The target is the transcription elongation factor GreA/GreB C-terminal domain-containing protein from Candidatus Wildermuthbacteria.

Target sequence: MEKVDNYTQNQSPVVDIGVKIEIEVNGEPQIWEIVGPGKSDILNGKISCTAPLIQCLLGRKRGEVVDSRIVGRSIKVTIRDILFSSGNMD

Starting minibinder sequence: PSPEMLALIQLFVLTLTQRARRLGAEEVLGEIARKGREFYENSTPDTAKLMDRETARLQRKIEKIAAAKRAASGNQ

Predicted starting complex, target first:
């Protein structure tokens, strides 16, 4: 029996609830904070884990590149760093 | 609106708010108005209303960012 456990707190961080991701979207730097359902605040960079933008990123690690197409647009997301959210960043 | 269209709207809002913080609001305000009109003209009435509402919210946020930067710079 194989399980994908949540037993990952001791290794490289992955894109998940409770992190900020430092990314590039089509080469432009952005910082997104990933929050739980109903907690989004897009104007302040807080995106729900249920958002389609995040769904394709969940579980990915620093250095990964996610290439997708949204409504005929090529969207390339490069994950530069993943930081655990402490709630003290603006 | 489709899930893909909503994702694109969120991406525009995220991109423009963070670009305004990095580069300045004036660089972004004209783009917001132009993009809003493009979505309105090329969308269903329901999608156009959503886009109009989200564009207005974005514009107000960008104007607040600009006001905060002027206050900090002008030492007012």
């Amino acid at each position: 029996m194989e399980k994908v456990d949540n037993y990952t707190q001791n290794q490289s961080p992955v894109v998940d609830i409770g992190v900020k991701i430092e990314i590039e979207v089509n080469g432009e730097p952005q910082i997104w904070e990933i929050v739980g359902p109903g907690k989004s605040d897009i104007l302040n960079g807080k995106i729900s884990c249920t958002a389609p933008l995040i769904q394709c990123l969940l579980g990915r690690k620093r250095g990964e590149v996610v290439d997708s197409r949204i409504v005929g647009r090529s969207i390339k997301v490069t994950i530069r760093d993943i930081l655990f959210s402490s709630g003290n960043m603006d | 609106p489709s899930p893909e269209m909503l994702a694109l709207i969120q991406l525009f809002v995220l991109t423009l708010t963070q670009r305004a913080r990095r580069l300045g609001a004036e660089e972004v305000l004209g783009e917001i108005a132009r993009k809003g009109r493009e979505f309105y003209e090329n969308s269903t009435p329901d999608t156009a209303k959503l886009m109009d509402r989200e564009t207005a919210r974005l514009q107000r946020k960008i104007e607040k960012i600009a006001a905060a930067k002027r206050a900090a710079s002008g030492n007012q």

All structures here, and all gains, losses and ties in binding, are computed estimates rather than measurements.

## Round 1: Phe12→Asp, Leu14→Ser, Arg19→Lys

In predicted binding, the combination of Phe12→Asp, Leu14→Ser and Arg19→Lys is a step backward from the starting design, which remains the template, meaning the best design so far. All three edits lie in the binder's first helix.

Leu14 nestles against the target's Trp32, Ile42, Gly45 and Ile47, whereas the small, polar serine reaches only Trp32. Lys19 fails to keep arginine's salt bridge to target Glu28. Asp12 gains a bridge to target Arg73 where phenylalanine has no steady partner, but the losses apparently outweigh it.

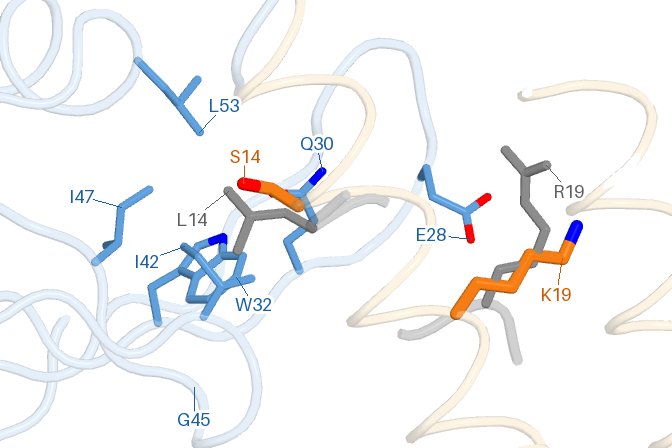
Leu14→Ser and Arg19→Lys, with old side chains in gray, new ones in orange and target residues, including Glu28, Trp32, Ile42 and Ile47, in blue. In every panel, a dashed line is a polar contact in that particular model; a bond that most other predictions lack is treated as absent in the text.

## Round 2: Arg19→Ser, Arg21→Glu, Arg22→Tyr

Introduced together, Arg19→Ser, Arg21→Glu and Arg22→Tyr severely compromise predicted affinity. In the template, Arg19 and Arg22 both pair with target Glu28, while Arg21 and Arg22 hydrogen-bond to the target backbone at Leu43 and Pro29, respectively. The variant cannot be placed reliably on the target. Removing both positive partners of Glu28 is a plausible cause, though the edits are not tested separately here.

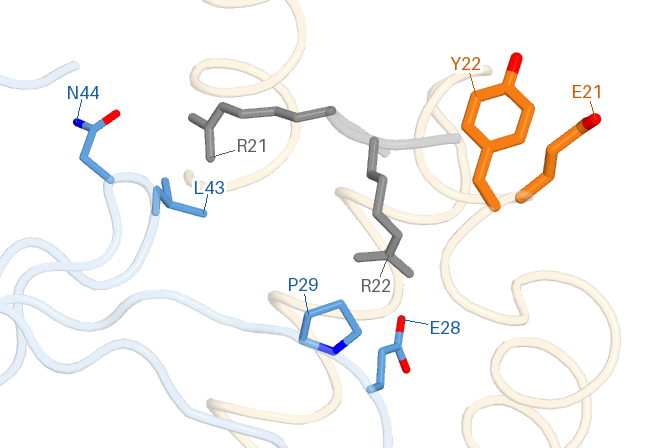
Arg22→Tyr and Arg21→Glu, laid onto the template's pose, with target Glu28, Pro29, Leu43 and Asn44.

## Round 3: Thr15→Arg

For the Thr15→Arg variant, computed binding shows a loss relative to the template. Threonine, in the first helix, hydrogen-bonds to target Gln30; arginine instead forms a salt bridge with target Glu28. Among other shifts, binder Leu11 loses touch with target Val25. An added salt bridge need not help, and this one may be a poor trade because Glu28 already has arginine partners.

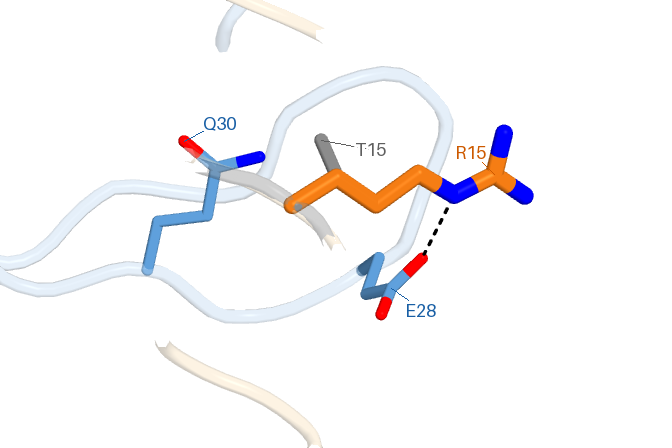
Thr15→Arg beside target Glu28 and Gln30.

## Round 4: Leu11→Met

Modeling suggests that with Leu11→Met the binder loses affinity. Leucine projects from the first helix into a hydrophobic patch formed by the target's Val25, Trp32, Leu53 and Ile75. Methionine keeps these contacts except for Trp32. Both side chains are nonpolar, so shape is the likely difference: branched leucine seems to fill this space better than a flexible, unbranched chain.

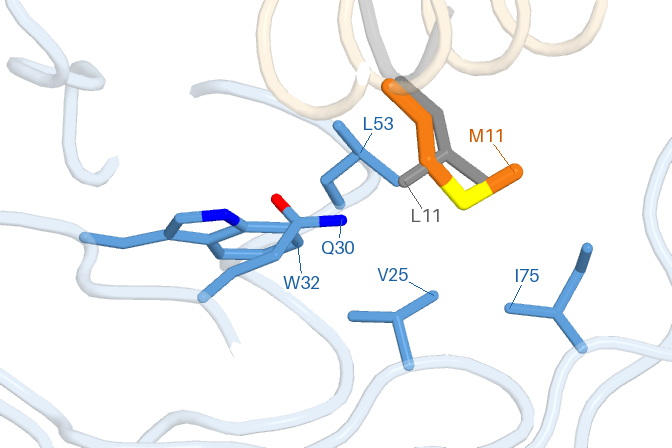
Leu11→Met among target Val25, Trp32, Leu53 and Ile75.

## Round 5: Met5→Ile

In terms of predicted binding, Met5→Ile is neither a gain nor a loss, so the template keeps methionine. Either side chain, near the start of the first helix, rests against target Val71. This nonpolar contact appears less particular about shape than the one at binder position 11.

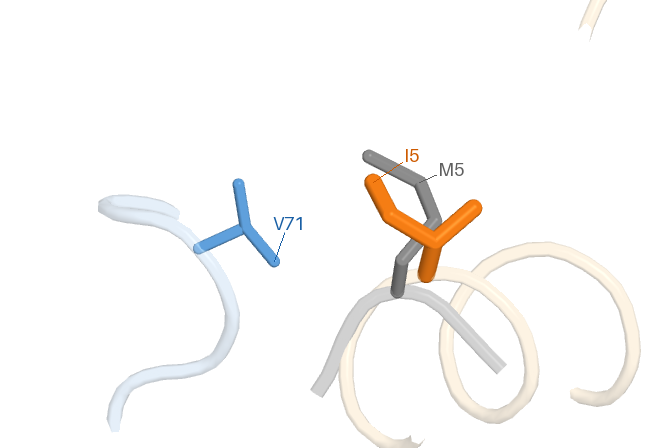
Met5→Ile next to target Val71.

## Round 6: Arg19→Asp

Introduced alone, Arg19→Asp gives a sharply reduced predicted affinity. The template's salt bridge to target Glu28 becomes impossible, and no trustworthy bound arrangement emerges. The edit would put a negative charge beside another, probably turning attraction into repulsion. Unlike the earlier combinations, this round shows that binder position 19 matters by itself in the model.

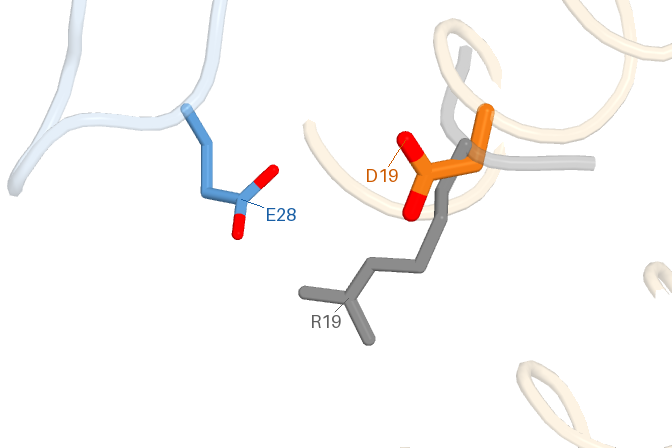
Arg19→Asp with target Glu28.

## Round 7: Thr15→Lys, Arg22→Met, Arg57→Trp

When binding is computed for Thr15→Lys, Arg22→Met and Arg57→Trp together, the result is a large loss. The variant's placement is too uncertain to read contacts from. In the template, Thr15 bonds to target Gln30 and Arg22 engages target Glu28 and Pro29, while Arg57, in the third helix, only grazes target Leu43. Disrupting the first helix's polar contacts seems the likeliest explanation, but no single edit can be blamed.

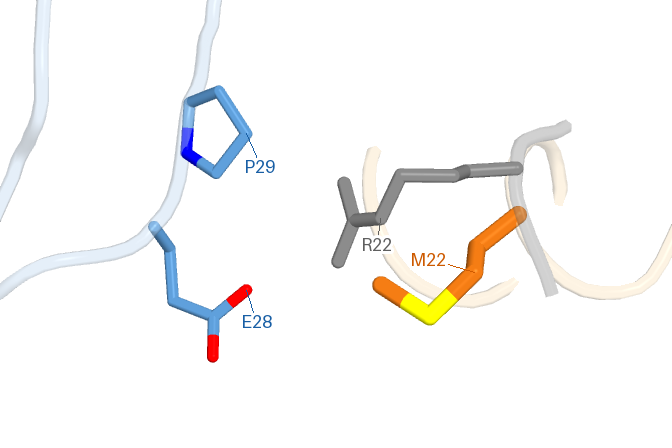
Arg22→Met with target Glu28 and Pro29.

## Round 8: Gln18→His

Modeling suggests that the binder retains its affinity upon Gln18→His, and the edit is not carried forward. Like glutamine, histidine at this first-helix position lies against target Gln30 and hydrogen-bonds to the backbone of target Ile31, although it no longer packs against Ile31. Both side chains have a nitrogen that can donate a hydrogen bond, which may explain the tolerance.

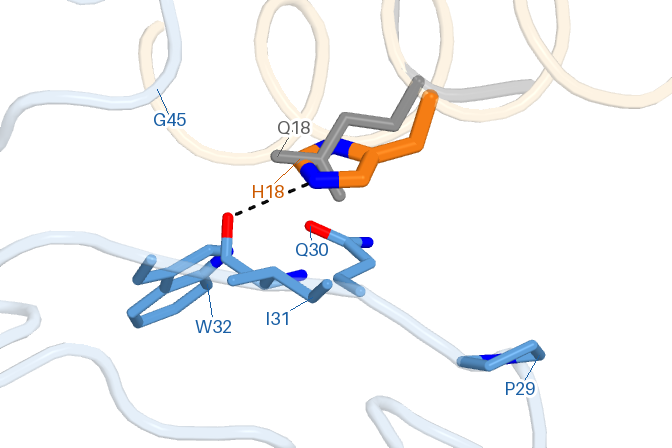
Gln18→His near target Pro29, Gln30, Ile31 and Trp32.

## Round 9: Leu14→Trp

For predicted binding, Leu14→Trp is neither an advance nor a setback, and the template stands. Tryptophan keeps leucine's contacts with target Trp32, Ile42 and Ile47 but not Gly45. Elsewhere, gains such as a salt bridge from binder Asp52 to target Arg73 come with losses such as binder Leu11's contact with Trp32. This hydrophobic surface seems to accept extra bulk without rewarding it.

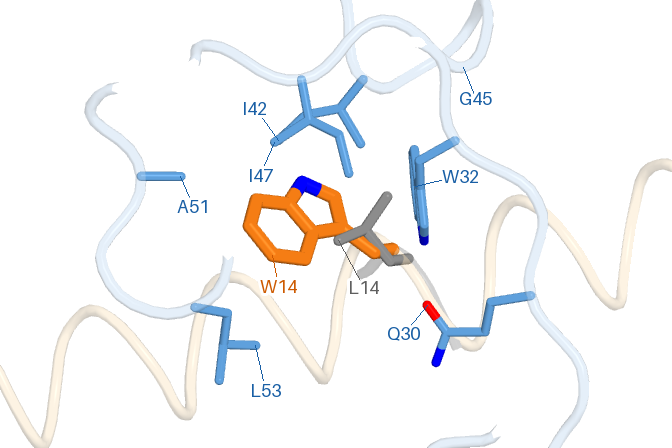
Leu14→Trp among target Trp32, Ile42, Gly45 and Ile47.

## Round 10: Met5→Gly, Leu8→Asp, Leu11→Phe

Placed in the binder together, Met5→Gly, Leu8→Asp and Leu11→Phe leave predicted affinity greatly diminished, with no dependable model of the complex. Glycine removes the side chain that meets target Val71. Aspartate brings a charge to where leucine lies against target Ile70, Val71 and Arg73, and phenylalanine may crowd the patch that holds binder Leu11. Any of these could undermine the first helix's hydrophobic face.

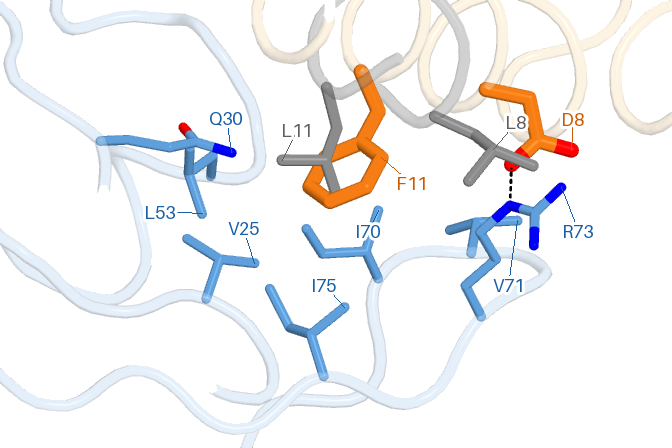
Leu11→Phe and Leu8→Asp with target Val25, Leu53, Ile70, Val71, Arg73 and Ile75.

## Round 11: Gln10→Glu, Thr15→Ser, Gln18→Asn

For the variant carrying Gln10→Glu, Thr15→Ser and Gln18→Asn, modeled binding falls below the template's. Binder Glu10 still touches target Ile42, but now carries a charge beside that nonpolar residue. Binder Ser15 hydrogen-bonds to target Glu28 instead of Gln30. The shorter Asn18 keeps the contact with Gln30 and the backbone bond to target Ile31 but loses the packing against Ile31. Histidine loses that packing without penalty, which hints, without proof, that the cost lies elsewhere.

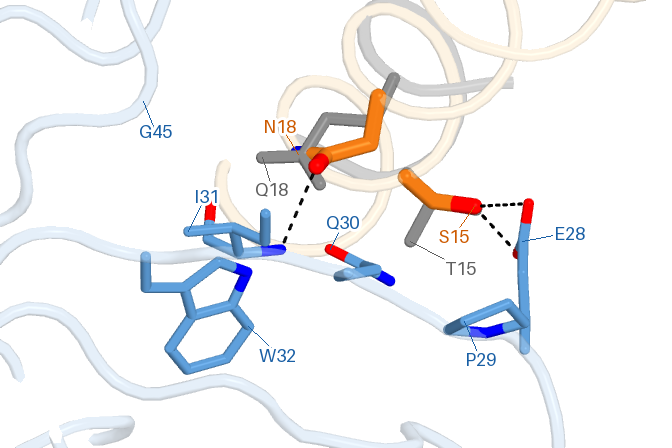
Gln18→Asn and Thr15→Ser near target Glu28, Gln30 and Ile31.

## Round 12: Arg21→Gln

Modeling suggests that upon Arg21→Gln the binder gains affinity, and this variant becomes the template. Arginine at this first-helix position hydrogen-bonds to the backbone of target Leu43, whereas glutamine makes no lasting contact. Meanwhile, binder Arg57 settles against Leu43. These contacts do not clearly explain the gain, but the original hydrogen bond appears dispensable.

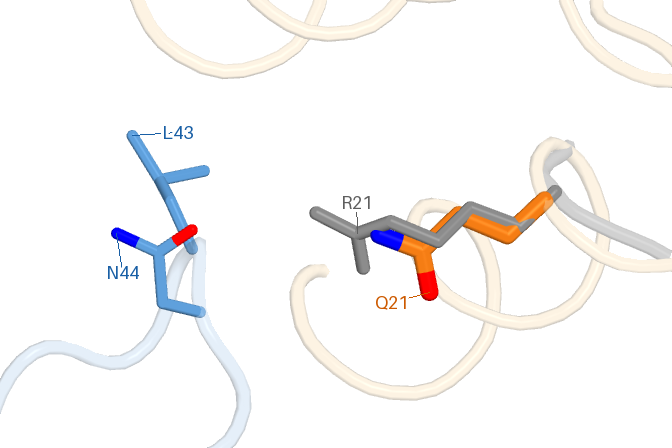
Arg21→Gln with target Leu43 and Asn44.

## Round 13: Leu58→Ile

In predicted binding, Leu58→Ile is a step back from the new template and is dropped. Leucine, in the third helix, only brushes target Leu43, and isoleucine has no steady partner. Binder Gln10 also loses its contact with target Ile42, and binder Arg57 its contact with Leu43. The effect may be indirect, with isoleucine's branching near the backbone altering how the helices sit.

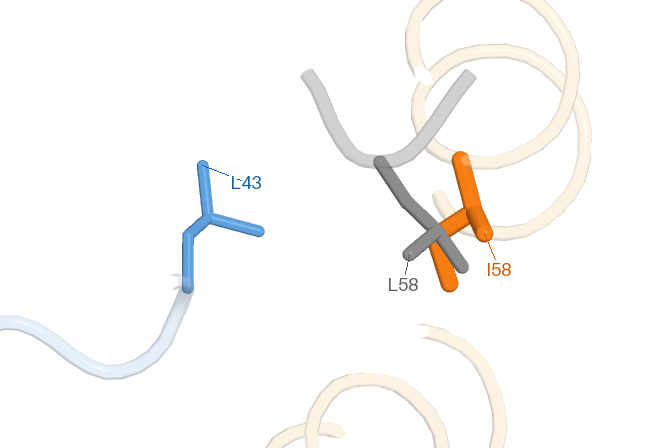
Leu58→Ile with target Leu43.

## Round 14: Pro3→Ile

Introduced into the binder, Pro3→Ile gives a greatly improved predicted affinity and joins Gln21 in the template. Proline, at the start of the first helix, scarcely reaches target Pro52, while isoleucine packs against its ring. This added nonpolar contact plausibly drives the gain, though the wider interface shifts too.

Binder Glu4 gains a hydrogen bond to the backbone of target Val71, binder Ala33 meets target Leu43, and binder Asp52 replaces Glu38 as the salt-bridge partner of target Arg73. Binder Ala7 and Leu14 give up contacts with target Pro52 and Gly45, respectively.

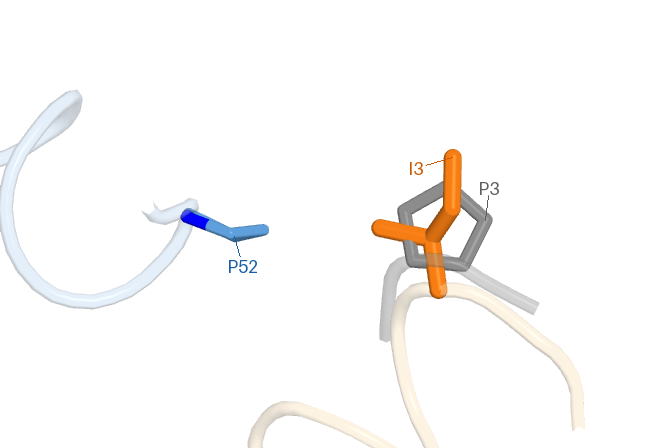
Pro3→Ile beside target Pro52.

## Round 15: Thr17→Tyr, Ala48→Pro, Gln59→Glu

With Thr17→Tyr, Ala48→Pro and Gln59→Glu, computed binding shows a gain, and all three enter the template. In the first helix, tyrosine lies against target Leu43, which threonine hardly reaches. In the third, Pro48 preserves alanine's backbone hydrogen bond to target Arg73, and position 59 has no steady contact before or after. Several nonpolar contacts also shift, including the loss of binder Met5's with target Val71. The aromatic ring's greater reach is an appealing explanation, but no variant isolates it.

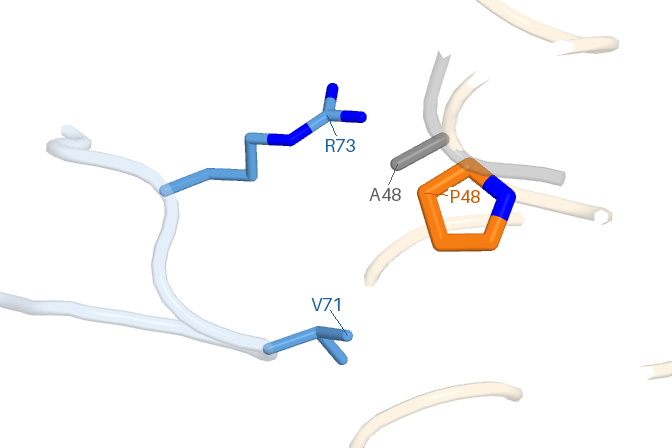
Ala48→Pro with target Val71 and Arg73.

## Round 16: Pro48→Val

Modeling suggests that affinity holds steady upon Pro48→Val, so proline stays. Valine only skims target Val71 and Arg73, and the backbone hydrogen bond to Arg73 disappears, as does binder Glu4's bond to Val71. Binder Glu4 and Leu8 gain packing against target Ile70, which may compensate.

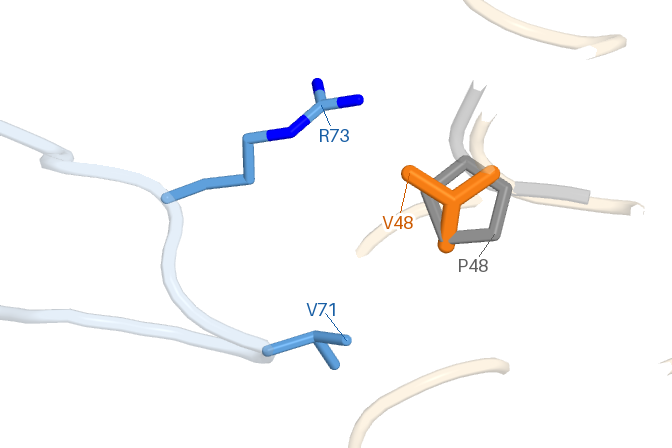
Pro48→Val with target Val71 and Arg73.

## Round 17: Glu4→Lys

In terms of predicted binding, Glu4→Lys is level with the template and is not kept. Lysine loses glutamate's hydrogen bond to the backbone of target Val71 and only grazes target Ile70 and Val71, while binder Ala7 regains contact with target Leu53. Charge reversal is tolerated here, unlike at binder position 19, perhaps because it breaks no salt bridge to the target.

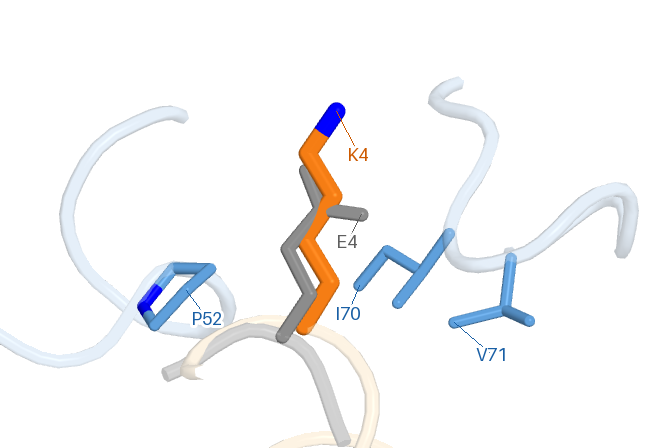
Glu4→Lys near target Pro52, Ile70 and Val71.

## The resulting design

The best design overall is the template from round 15, carrying Pro3→Ile, Thr17→Tyr, Arg21→Gln, Ala48→Pro and Gln59→Glu. It is predicted to bind far better than the starting design, and its interface is modeled with confidence.

Final sequence: PSIEMLALIQLFVLTLYQRAQRLGAEEVLGEIARKGREFYENSTPDTPKLMDRETARLERKIEKIAAAKRAASGNQ

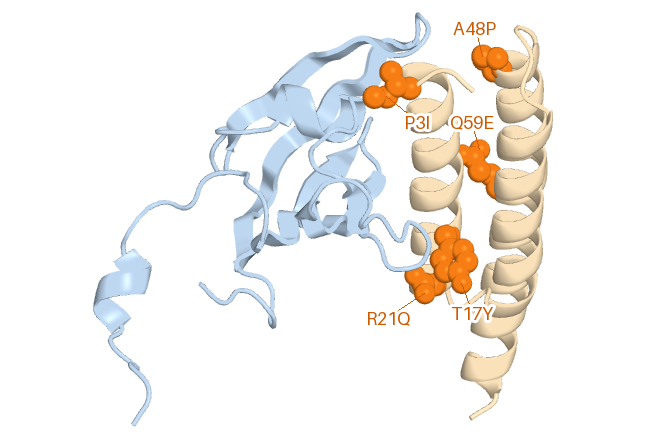
The final complex, with the target in pale blue, the binder in pale orange and side chains that differ from the start as orange spheres.

## What this target wants from a binder

The predictions favor a first helix with a well-fitted hydrophobic face. Binder Ile3 covers target Pro52 and gives the largest predicted gain. Binder Leu8 lies against target Val71 and Arg73, while binder Leu11 and Leu14 share target Trp32. Position 11 prefers leucine to methionine, whereas position 14 accepts leucine or tryptophan. Binder Tyr17 against target Leu43 is favored, though only tested in combination.

The same helix needs matching polar groups: Thr15 for target Gln30, glutamine or histidine at 18 for the backbone of target Ile31, and Arg19 and Arg22 for target Glu28, with the firmer evidence for Arg19. At binder position 21, glutamine is preferred to arginine, while positions 4, 5 and 48 tolerate the single edits tried.

The predictions argue against a negative charge at binder position 19, arginine at 15 and isoleucine at 58. On the weaker evidence of combined edits, they also discourage replacing Arg22 or putting small polar or charged residues at 8 and 14.